The target is a DNA-binding pseudobarrel domain superfamily protein from Helianthus annuus, possibly a single domain of it.

Target sequence: MAATYFRLPNTVSRMAKLDFGLKPITIRLLHRSSQKEFINGTRREKKDNGFRYALTSWSRFMKSAGIQVGDTVYYSFDEIDQLLSVETIVPHMGRTD

Starting minibinder, 88 residues: MRERSRGHVRALLDGDGTAVEVFTRTDDGERELVRYTEFIDEDGNVTPLGEPRPARPADVDDDLRAFLERIAASDDAMRDLIERLLAQ

Folding the sequences together gives this model.
Amino acid sequence: MAATYFRLPNTVSRMAKLDFGLKPITIRLLHRSSQKEFINGTRREKKDNGFRYALTSWSRFMKSAGIQVGDTVYYSFDEIDQLLSVETIVPHMGRTD
Amino acid sequence: MRERSRGHVRALLDGDGTAVEVFTRTDDGERELVRYTEFIDEDGNVTPLGEPRPARPADVDDDLRAFLERIAASDDAMRDLIERLLAQ
Repeated sequence: MAATYFRLPNTVSRMAKLDFGLKPITIRLLHRSSQKEFINGTRREKKDNGFRYALTSWSRFMKSAGIQVGDTVYYSFDEIDQLLSVETIVPHMGRTD
Repeated sequence: MRERSRGHVRALLDGDGTAVEVFTRTDDGERELVRYTEFIDEDGNVTPLGEPRPARPADVDDDLRAFLERIAASDDAMRDLIERLLAQ
């Protein structure tokens, strides 16, 4: 079953400053010569040692980007731009696309 | 002056969780090439698979090499660290 949320590493959440207030994150899909941008909401999940943060609407993004469960996603996050850039998607071996 | 923070991440999207690997980051203004892996389950629980450590040549598969080479081409500050790792 495809995940509804994409949990962010604590490093990314801190760079995005989500501890100081939830806000949407812009996701830029970098493939081919055209760039597409998405705005995904964030949510906070309370855990034993504080909070974890996740992007919402992740299944919608995956469908739009052509990402499937099992794929590997390479991305970067830039603090100044508050931007998550999906740079490379490596399809898993079982894909028929 | 503190430099802009940037991180580069590889995430395997698994049906019951996400394995996340962090390979570059700014830490208090210093650039570093770090191997750190964690598993994040469907409930958001994090299981570290070791402590963060400097990346080693054995950490680099073909896909990661390509990713690191792209970073080195576009990030002058990380170029030296990446080239030293890839040359080993």

All structures and changes in binding described here are computed predictions, not measurements.

R4P is likely a large improvement on the starting design. The binder's R4, in the loop before its first strand, lies against target D78 and I80 and forms a salt bridge with D78. Proline gives this up and only grazes target E79, while binder S5 loses its packing and one hydrogen bond there. In exchange, binder R6 settles against target D78, H8 gains a hydrogen bond to target S76, and F67 reaches target E87. Proline restricts the backbone, which may help the strand that follows it sit better on the target. This mutant becomes the reference, the best design so far and the basis for the next swap.

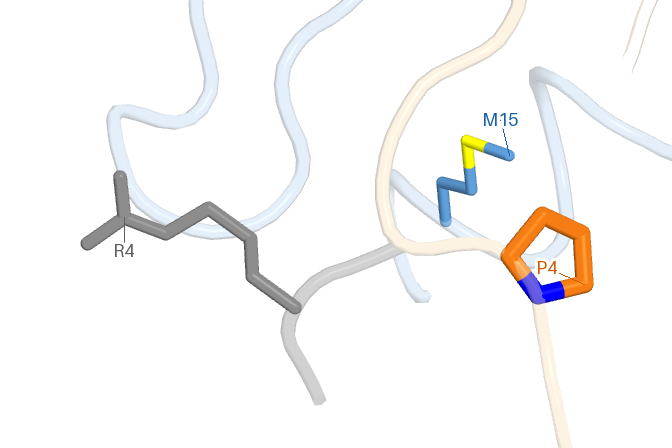
R4P near target M15, with the old binder laid onto the new pose, the old side chain in gray, the new one in orange and the target in blue. These views use one predicted model apiece and draw its polar contacts as dashes; a bond that most other predictions lack is treated as absent in the text.

Swapping in R6S is predicted to leave the design a weaker binder than the reference. At the start of the binder's first strand, R6 both rests on target D78 and pairs with its negative charge. Serine is short and uncharged, and makes only faint contact with target M15. The lost contacts may contribute, though this mutant cannot separate losing arginine from introducing serine. The reference keeps R6.

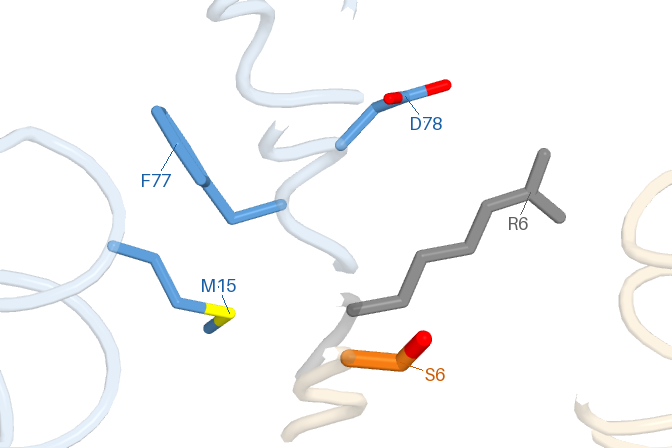
R6S with target M15, F77 and D78.

The double mutant S5L and F67L is classed as strongly affinity-reducing in the prediction. In the reference, binder loop residue S5 shares a backbone hydrogen bond with target E79, and F67, on the binder's first helix, lies against target Y74 and E87. The mutant cannot be placed reliably on the target, so there are no new contacts to compare. Either swap could be responsible, and neither is kept.

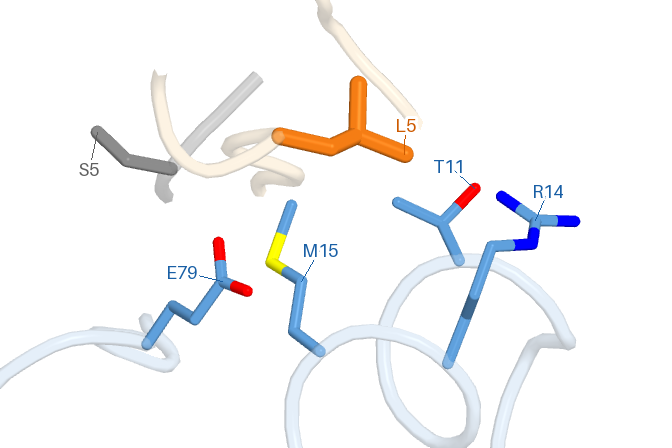
S5L, with the mutant laid onto the earlier design's pose, beside target T11, R14, M15 and E79.

For D63W, predicted binding to the target is much lower. D63 sits on the binder's first helix, just within reach of target Y74 and V90. With tryptophan there, no dependable bound arrangement emerges. The light contacts of aspartate do not explain so large a loss, although a small polar residue may suit this edge of the interface better than a hydrophobic one. D63 stays.

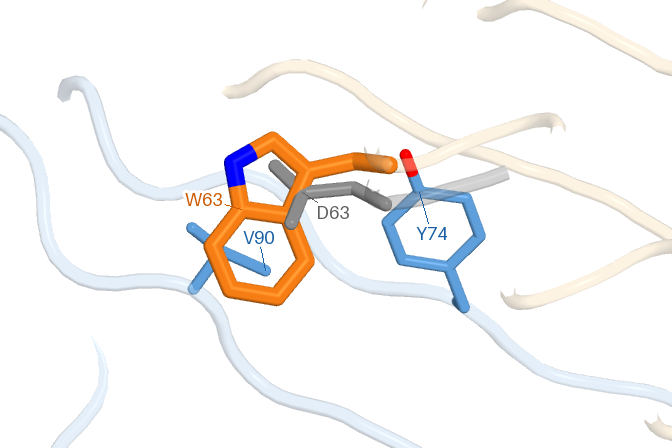
D63W with target Y74 and V90.

Swapped into the reference, A11Y is expected to impair binding severely. A11 lies in the binder's first strand, where its backbone hydrogen-bonds to that of target V73. The tyrosine mutant has no well-defined position on the target. A plausible reading is that the paired strands leave room for a methyl group but not for a large ring, which would push the backbones apart. The swap is dropped.

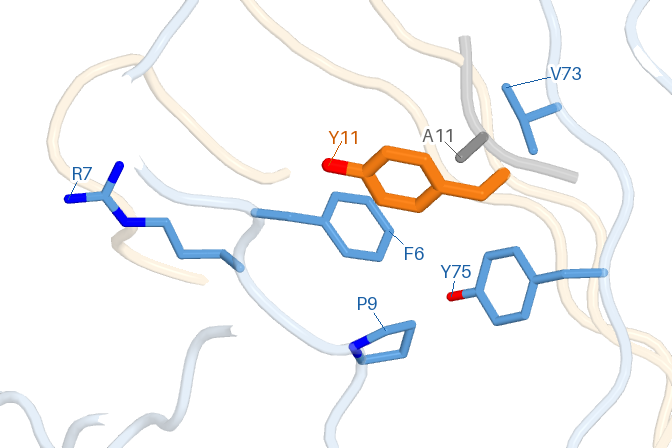
A11Y among target F6, R7, P9, V73 and Y75.

L12G is likely a major setback. Binder L12, next along the same strand, only brushes target G70, D71 and T72, yet the glycine mutant yields no trustworthy complex. Those contacts seem too light to account for the loss. Glycine makes a backbone flexible and generally supports strands poorly, so it may loosen the stretch between binder A11 and L13, both of which bond to the target's backbone. The reference is unchanged.

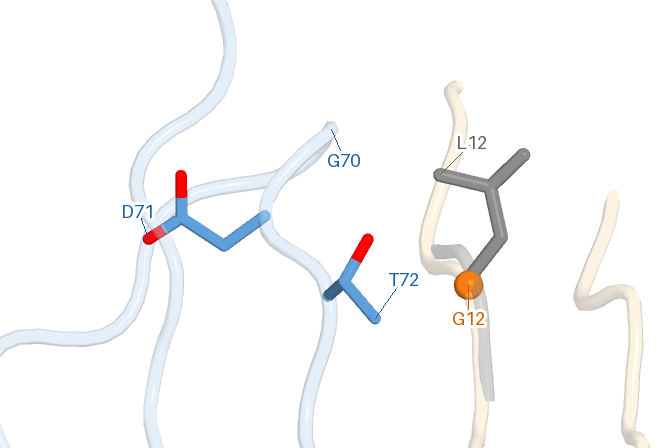
L12G with target G70, D71 and T72.

Swapping in R6A should, by the prediction, leave an about equally good binder. The salt bridge and packing between binder R6 and target D78 disappear, and alanine only skims target M15, F77 and D78. The salt bridge therefore looks dispensable, and its loss alone cannot explain R6S. The contacts do not show why alanine is tolerated where serine is not. With no clear gain, the reference retains R6.

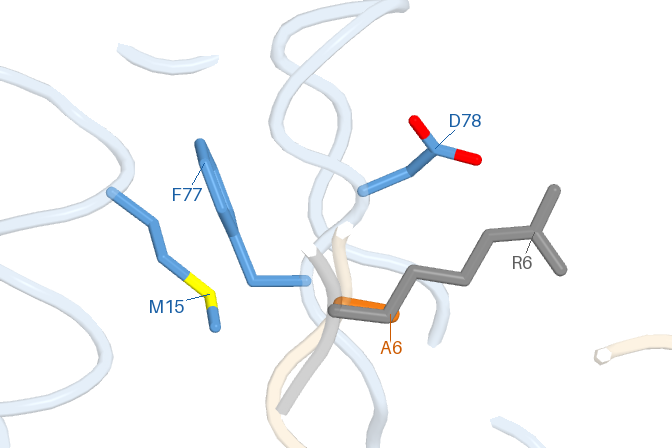
R6A with target M15, F77 and D78.

Mutant L12M has a computed classification of affinity-enhancing. Where leucine in the binder's first strand makes only glancing contact with target G70, D71 and T72, methionine fits against T72. Its side chain is longer, unbranched and flexible, which probably lets it reach across to the neighboring target strand while still supporting the binder's own. L12M is carried forward, joining R4P in the reference.

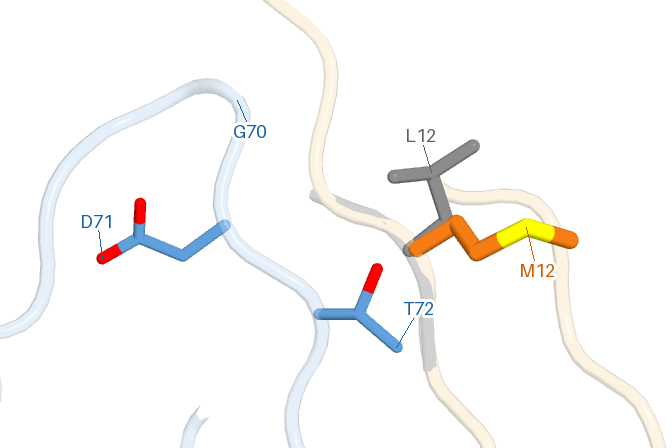
L12M with target G70, D71 and T72.

For H8D, modelled binding is far lower. H8, in the binder's first strand, hydrogen-bonds to target S76, and with aspartate in its place the binder finds no convincing fit. The shorter side chain may fail to reach S76. It also brings a negative charge toward a surface that already carries target D78 and E87, so repulsion is another possible cause. H8 is retained.

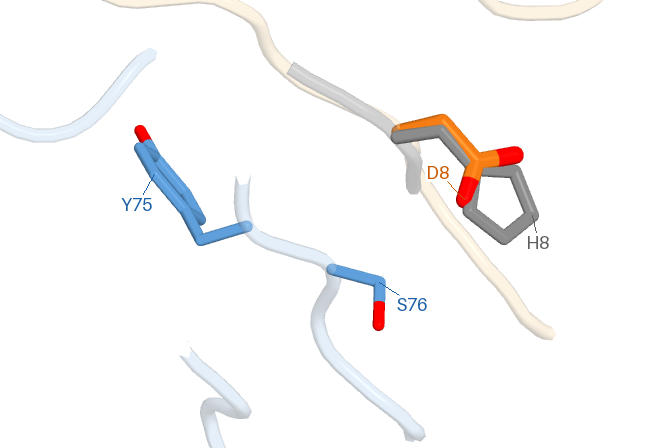
H8D with target Y75 and S76.

Introduced into the reference, R10Q sharply impairs predicted binding. From the binder's first strand, R10 stretches along target T72 and Y74 and hydrogen-bonds to Y74. The mutant's placement is too uncertain to assign contacts. Glutamine can also form hydrogen bonds, but it is shorter and neutral, which suggests that the reach or the charged, flat end of arginine matters beside this tyrosine. The swap is not kept.

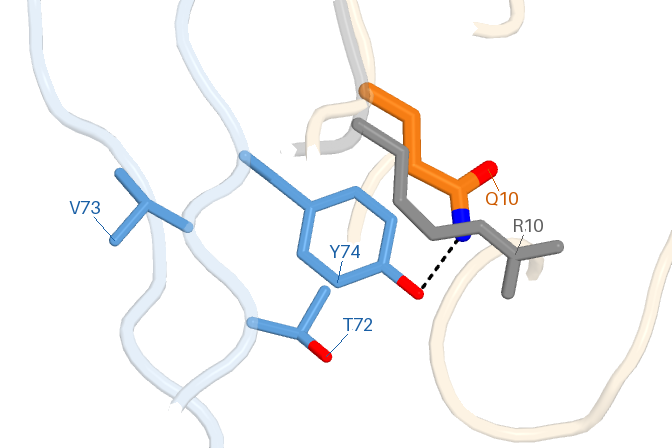
R10Q with target T72, V73 and Y74.

F67L on its own is likely a large setback. Leucine on the binder's first helix still touches target Y74 and E87, as phenylalanine does. Elsewhere, however, hydrogen bonds are lost between binder H8 and target S76 and between binder Y36 and target T11. The broad aromatic ring may hold the binder at an angle that leucine cannot maintain. This swap could be enough to explain the earlier double mutant, which leaves the effect of S5L unknown. F67 stays.

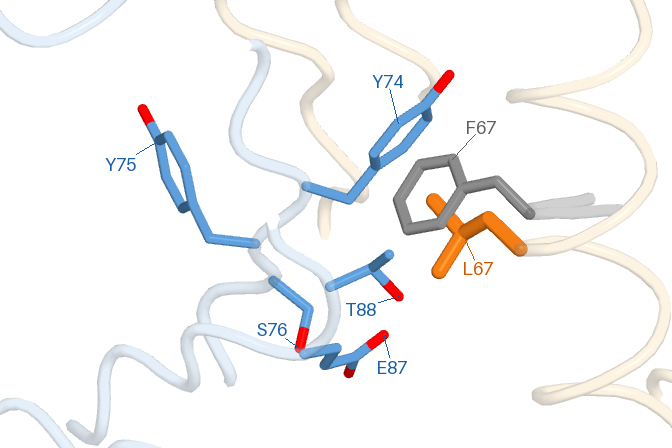
F67L with target Y74, Y75, S76, E87 and T88.

Swapping in T37R and E42A together is predicted to make a stronger binder. Position 37, on the binder's third strand, has no lasting contact with the target as either threonine or arginine. Binder loop position 42 keeps its backbone hydrogen bond to target R7, which does not need the glutamate side chain. Farther away, binder P4 now meets target I80, and S5 gains a further backbone hydrogen bond to target E79. Both swaps make the binder less negative and may subtly shift how it sits, but the local contacts do not explain the gain, and neither swap can be credited alone. Both enter the reference.

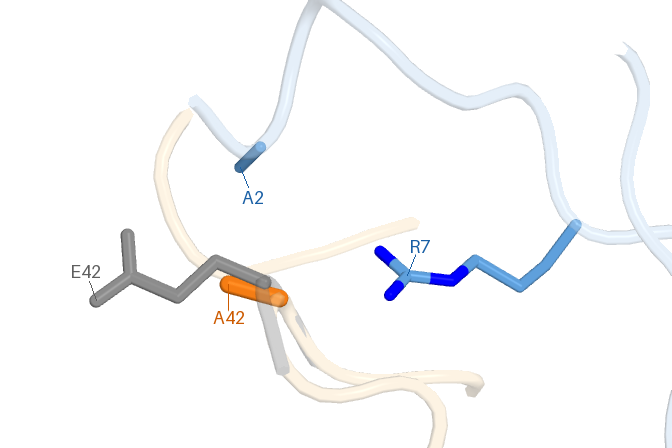
E42A with target A2 and R7.

The mutant carrying L13V and A42G is classed as affinity-reducing by the computation. L13, in the binder's first strand, bonds to the backbone of target G70 and D71 and rests against target D71 and V73. The shorter valine keeps the hydrogen bonds but loses the packing. Glycine at binder position 42 preserves the bond to target R7, and binder R70 gains a salt bridge with target E87. Lost packing, a floppier loop or both may outweigh that new pairing. Neither swap is carried forward.

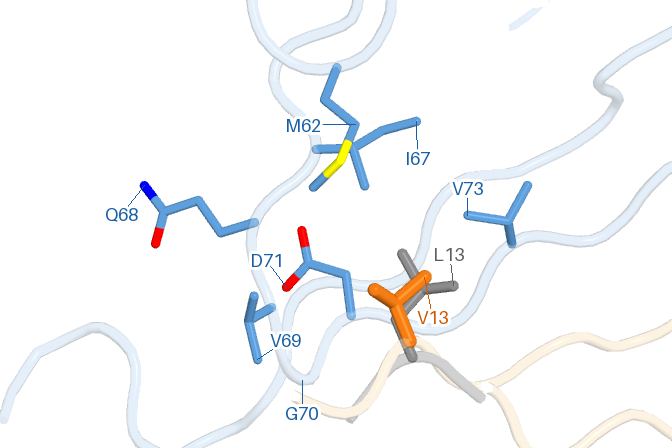
L13V with target M62, I67, G70, D71 and V73 among the surrounding residues.

For E3H, expected binding holds about steady. E3, in the binder's opening loop, only grazes target E79, and histidine makes no consistent contact. The extra hydrogen bond from binder S5 to target E79 is lost at little apparent cost. Removing a negative charge near E79 might seem helpful, but this position appears too loosely engaged to matter much. The reference keeps E3.

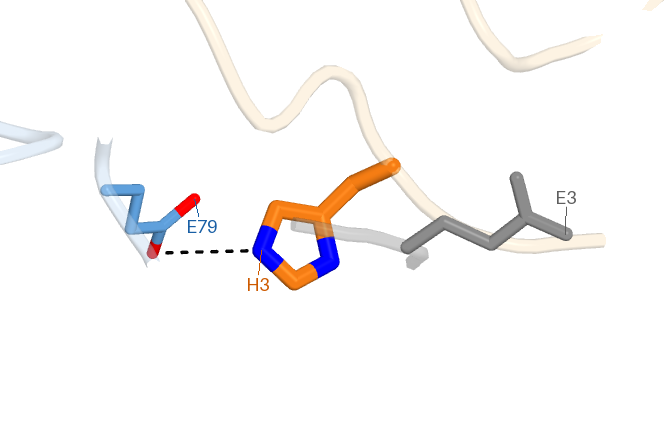
E3H with target E79.

Swapped into the reference together, D14N and L64F impair modelled binding. D14, at the end of the binder's first strand, lightly touches target V69 and G70, while asparagine touches only V69. L64, on the binder's first helix, has marginal contact with target Y74, which the larger phenylalanine does not maintain. These small differences do not clearly explain the decline or show which swap causes it. Both are set aside.

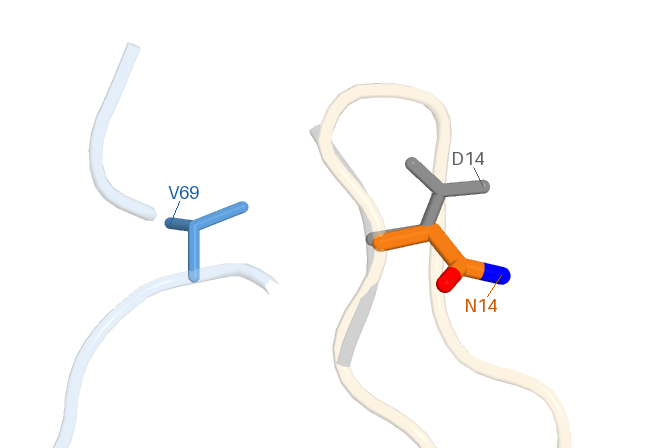
D14N with target V69.

R6F is likely a setback. Phenylalanine at the start of the binder's first strand still lies against target D78 but cannot form the salt bridge, and binder H8 loses its packing against target S76. Since alanine does without the salt bridge at no clear cost, the ring itself is the more likely problem. It sets a bulky nonpolar group beside a carboxylate and may disturb the strand near H8. R6 remains.

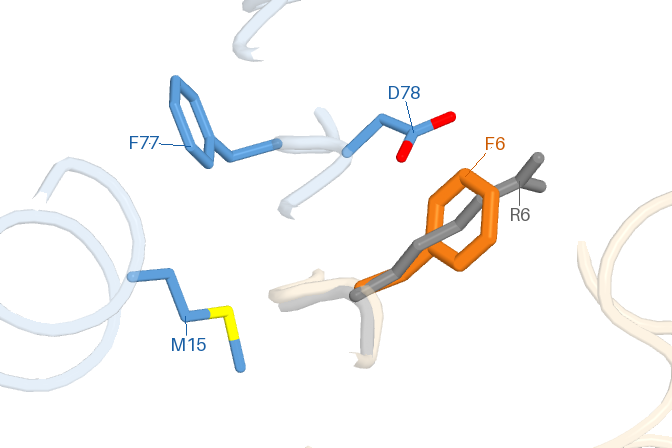
R6F with target M15, F77 and D78.

Swapping in D63V is expected to leave a much weaker binder. Valine on the binder's first helix presses against target Y74, which aspartate only brushes. At the same time, binder P4 loses its packing against target I80 and H8 loses its hydrogen bond to target S76. The closer local contact may come at the price of shifting the binder elsewhere. Together with D63W, this suggests that hydrophobic side chains suit the position poorly, whether large or modest in size. The swap is dropped.

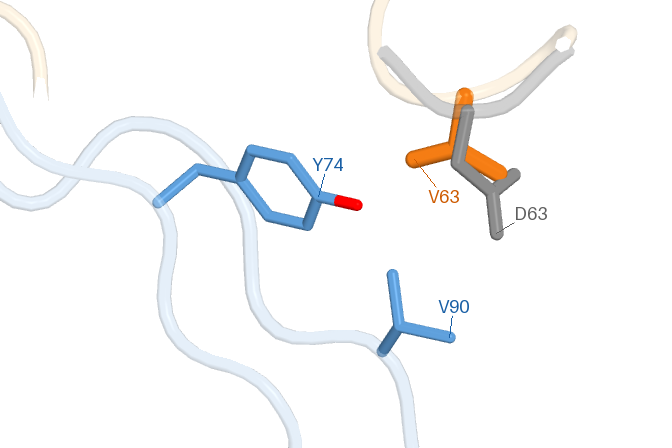
D63V with target Y74 and V90.

The best design overall carries R4P, L12M, T37R and E42A. It is predicted to bind far better than the start, and its interface is modelled with confidence.

Final sequence: MREPSRGHVRAMLDGDGTAVEVFTRTDDGERELVRYREFIDADGNVTPLGEPRPARPADVDDDLRAFLERIAASDDAMRDLIERLLAQ

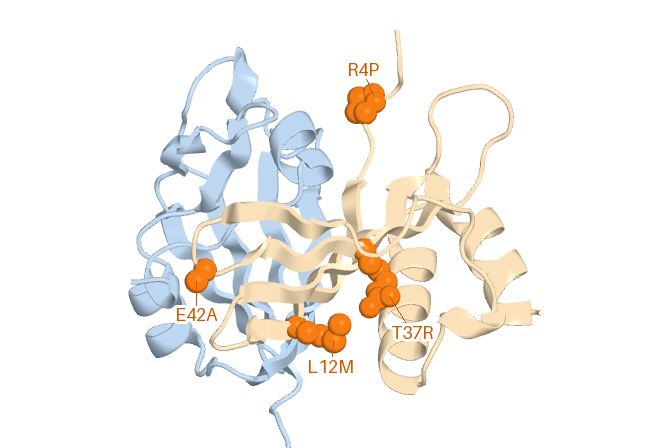
The whole final complex, with the target in pale blue, the binder in pale orange and the side chains that differ from the start as orange spheres.

The predictions favor a binder whose first strand and preceding loop pair with the target from G70 to E79, through the backbones of binder S5, G7, V9, A11 and L13. Along that strand they favor histidine at 8 to bond with target S76, arginine at 10 to lie along target T72 and Y74, a small side chain at 11, and methionine at 12 to reach target T72. Proline is preferred to arginine at binder position 4. Leucine at 13 supplies packing against target D71 and V73, though its replacement is tested only in a double mutant.

Beyond the strand, the predictions favor the binder's aromatic F67 against target Y74 and E87, with aspartate kept at 63. T37R and E42A are favored as a pair, with the backbone at 42 holding target R7. Binder position 3 accepts glutamate or histidine, and position 6 accepts arginine or alanine. The binder swaps to avoid are serine or phenylalanine at 6, aspartate at 8, glutamine at 10, a bulky ring at 11, glycine at 12, leucine at 67 and hydrophobic residues at 63. In these models, keeping the paired strand well seated appears to count for more than adding an isolated salt bridge or hydrophobic contact.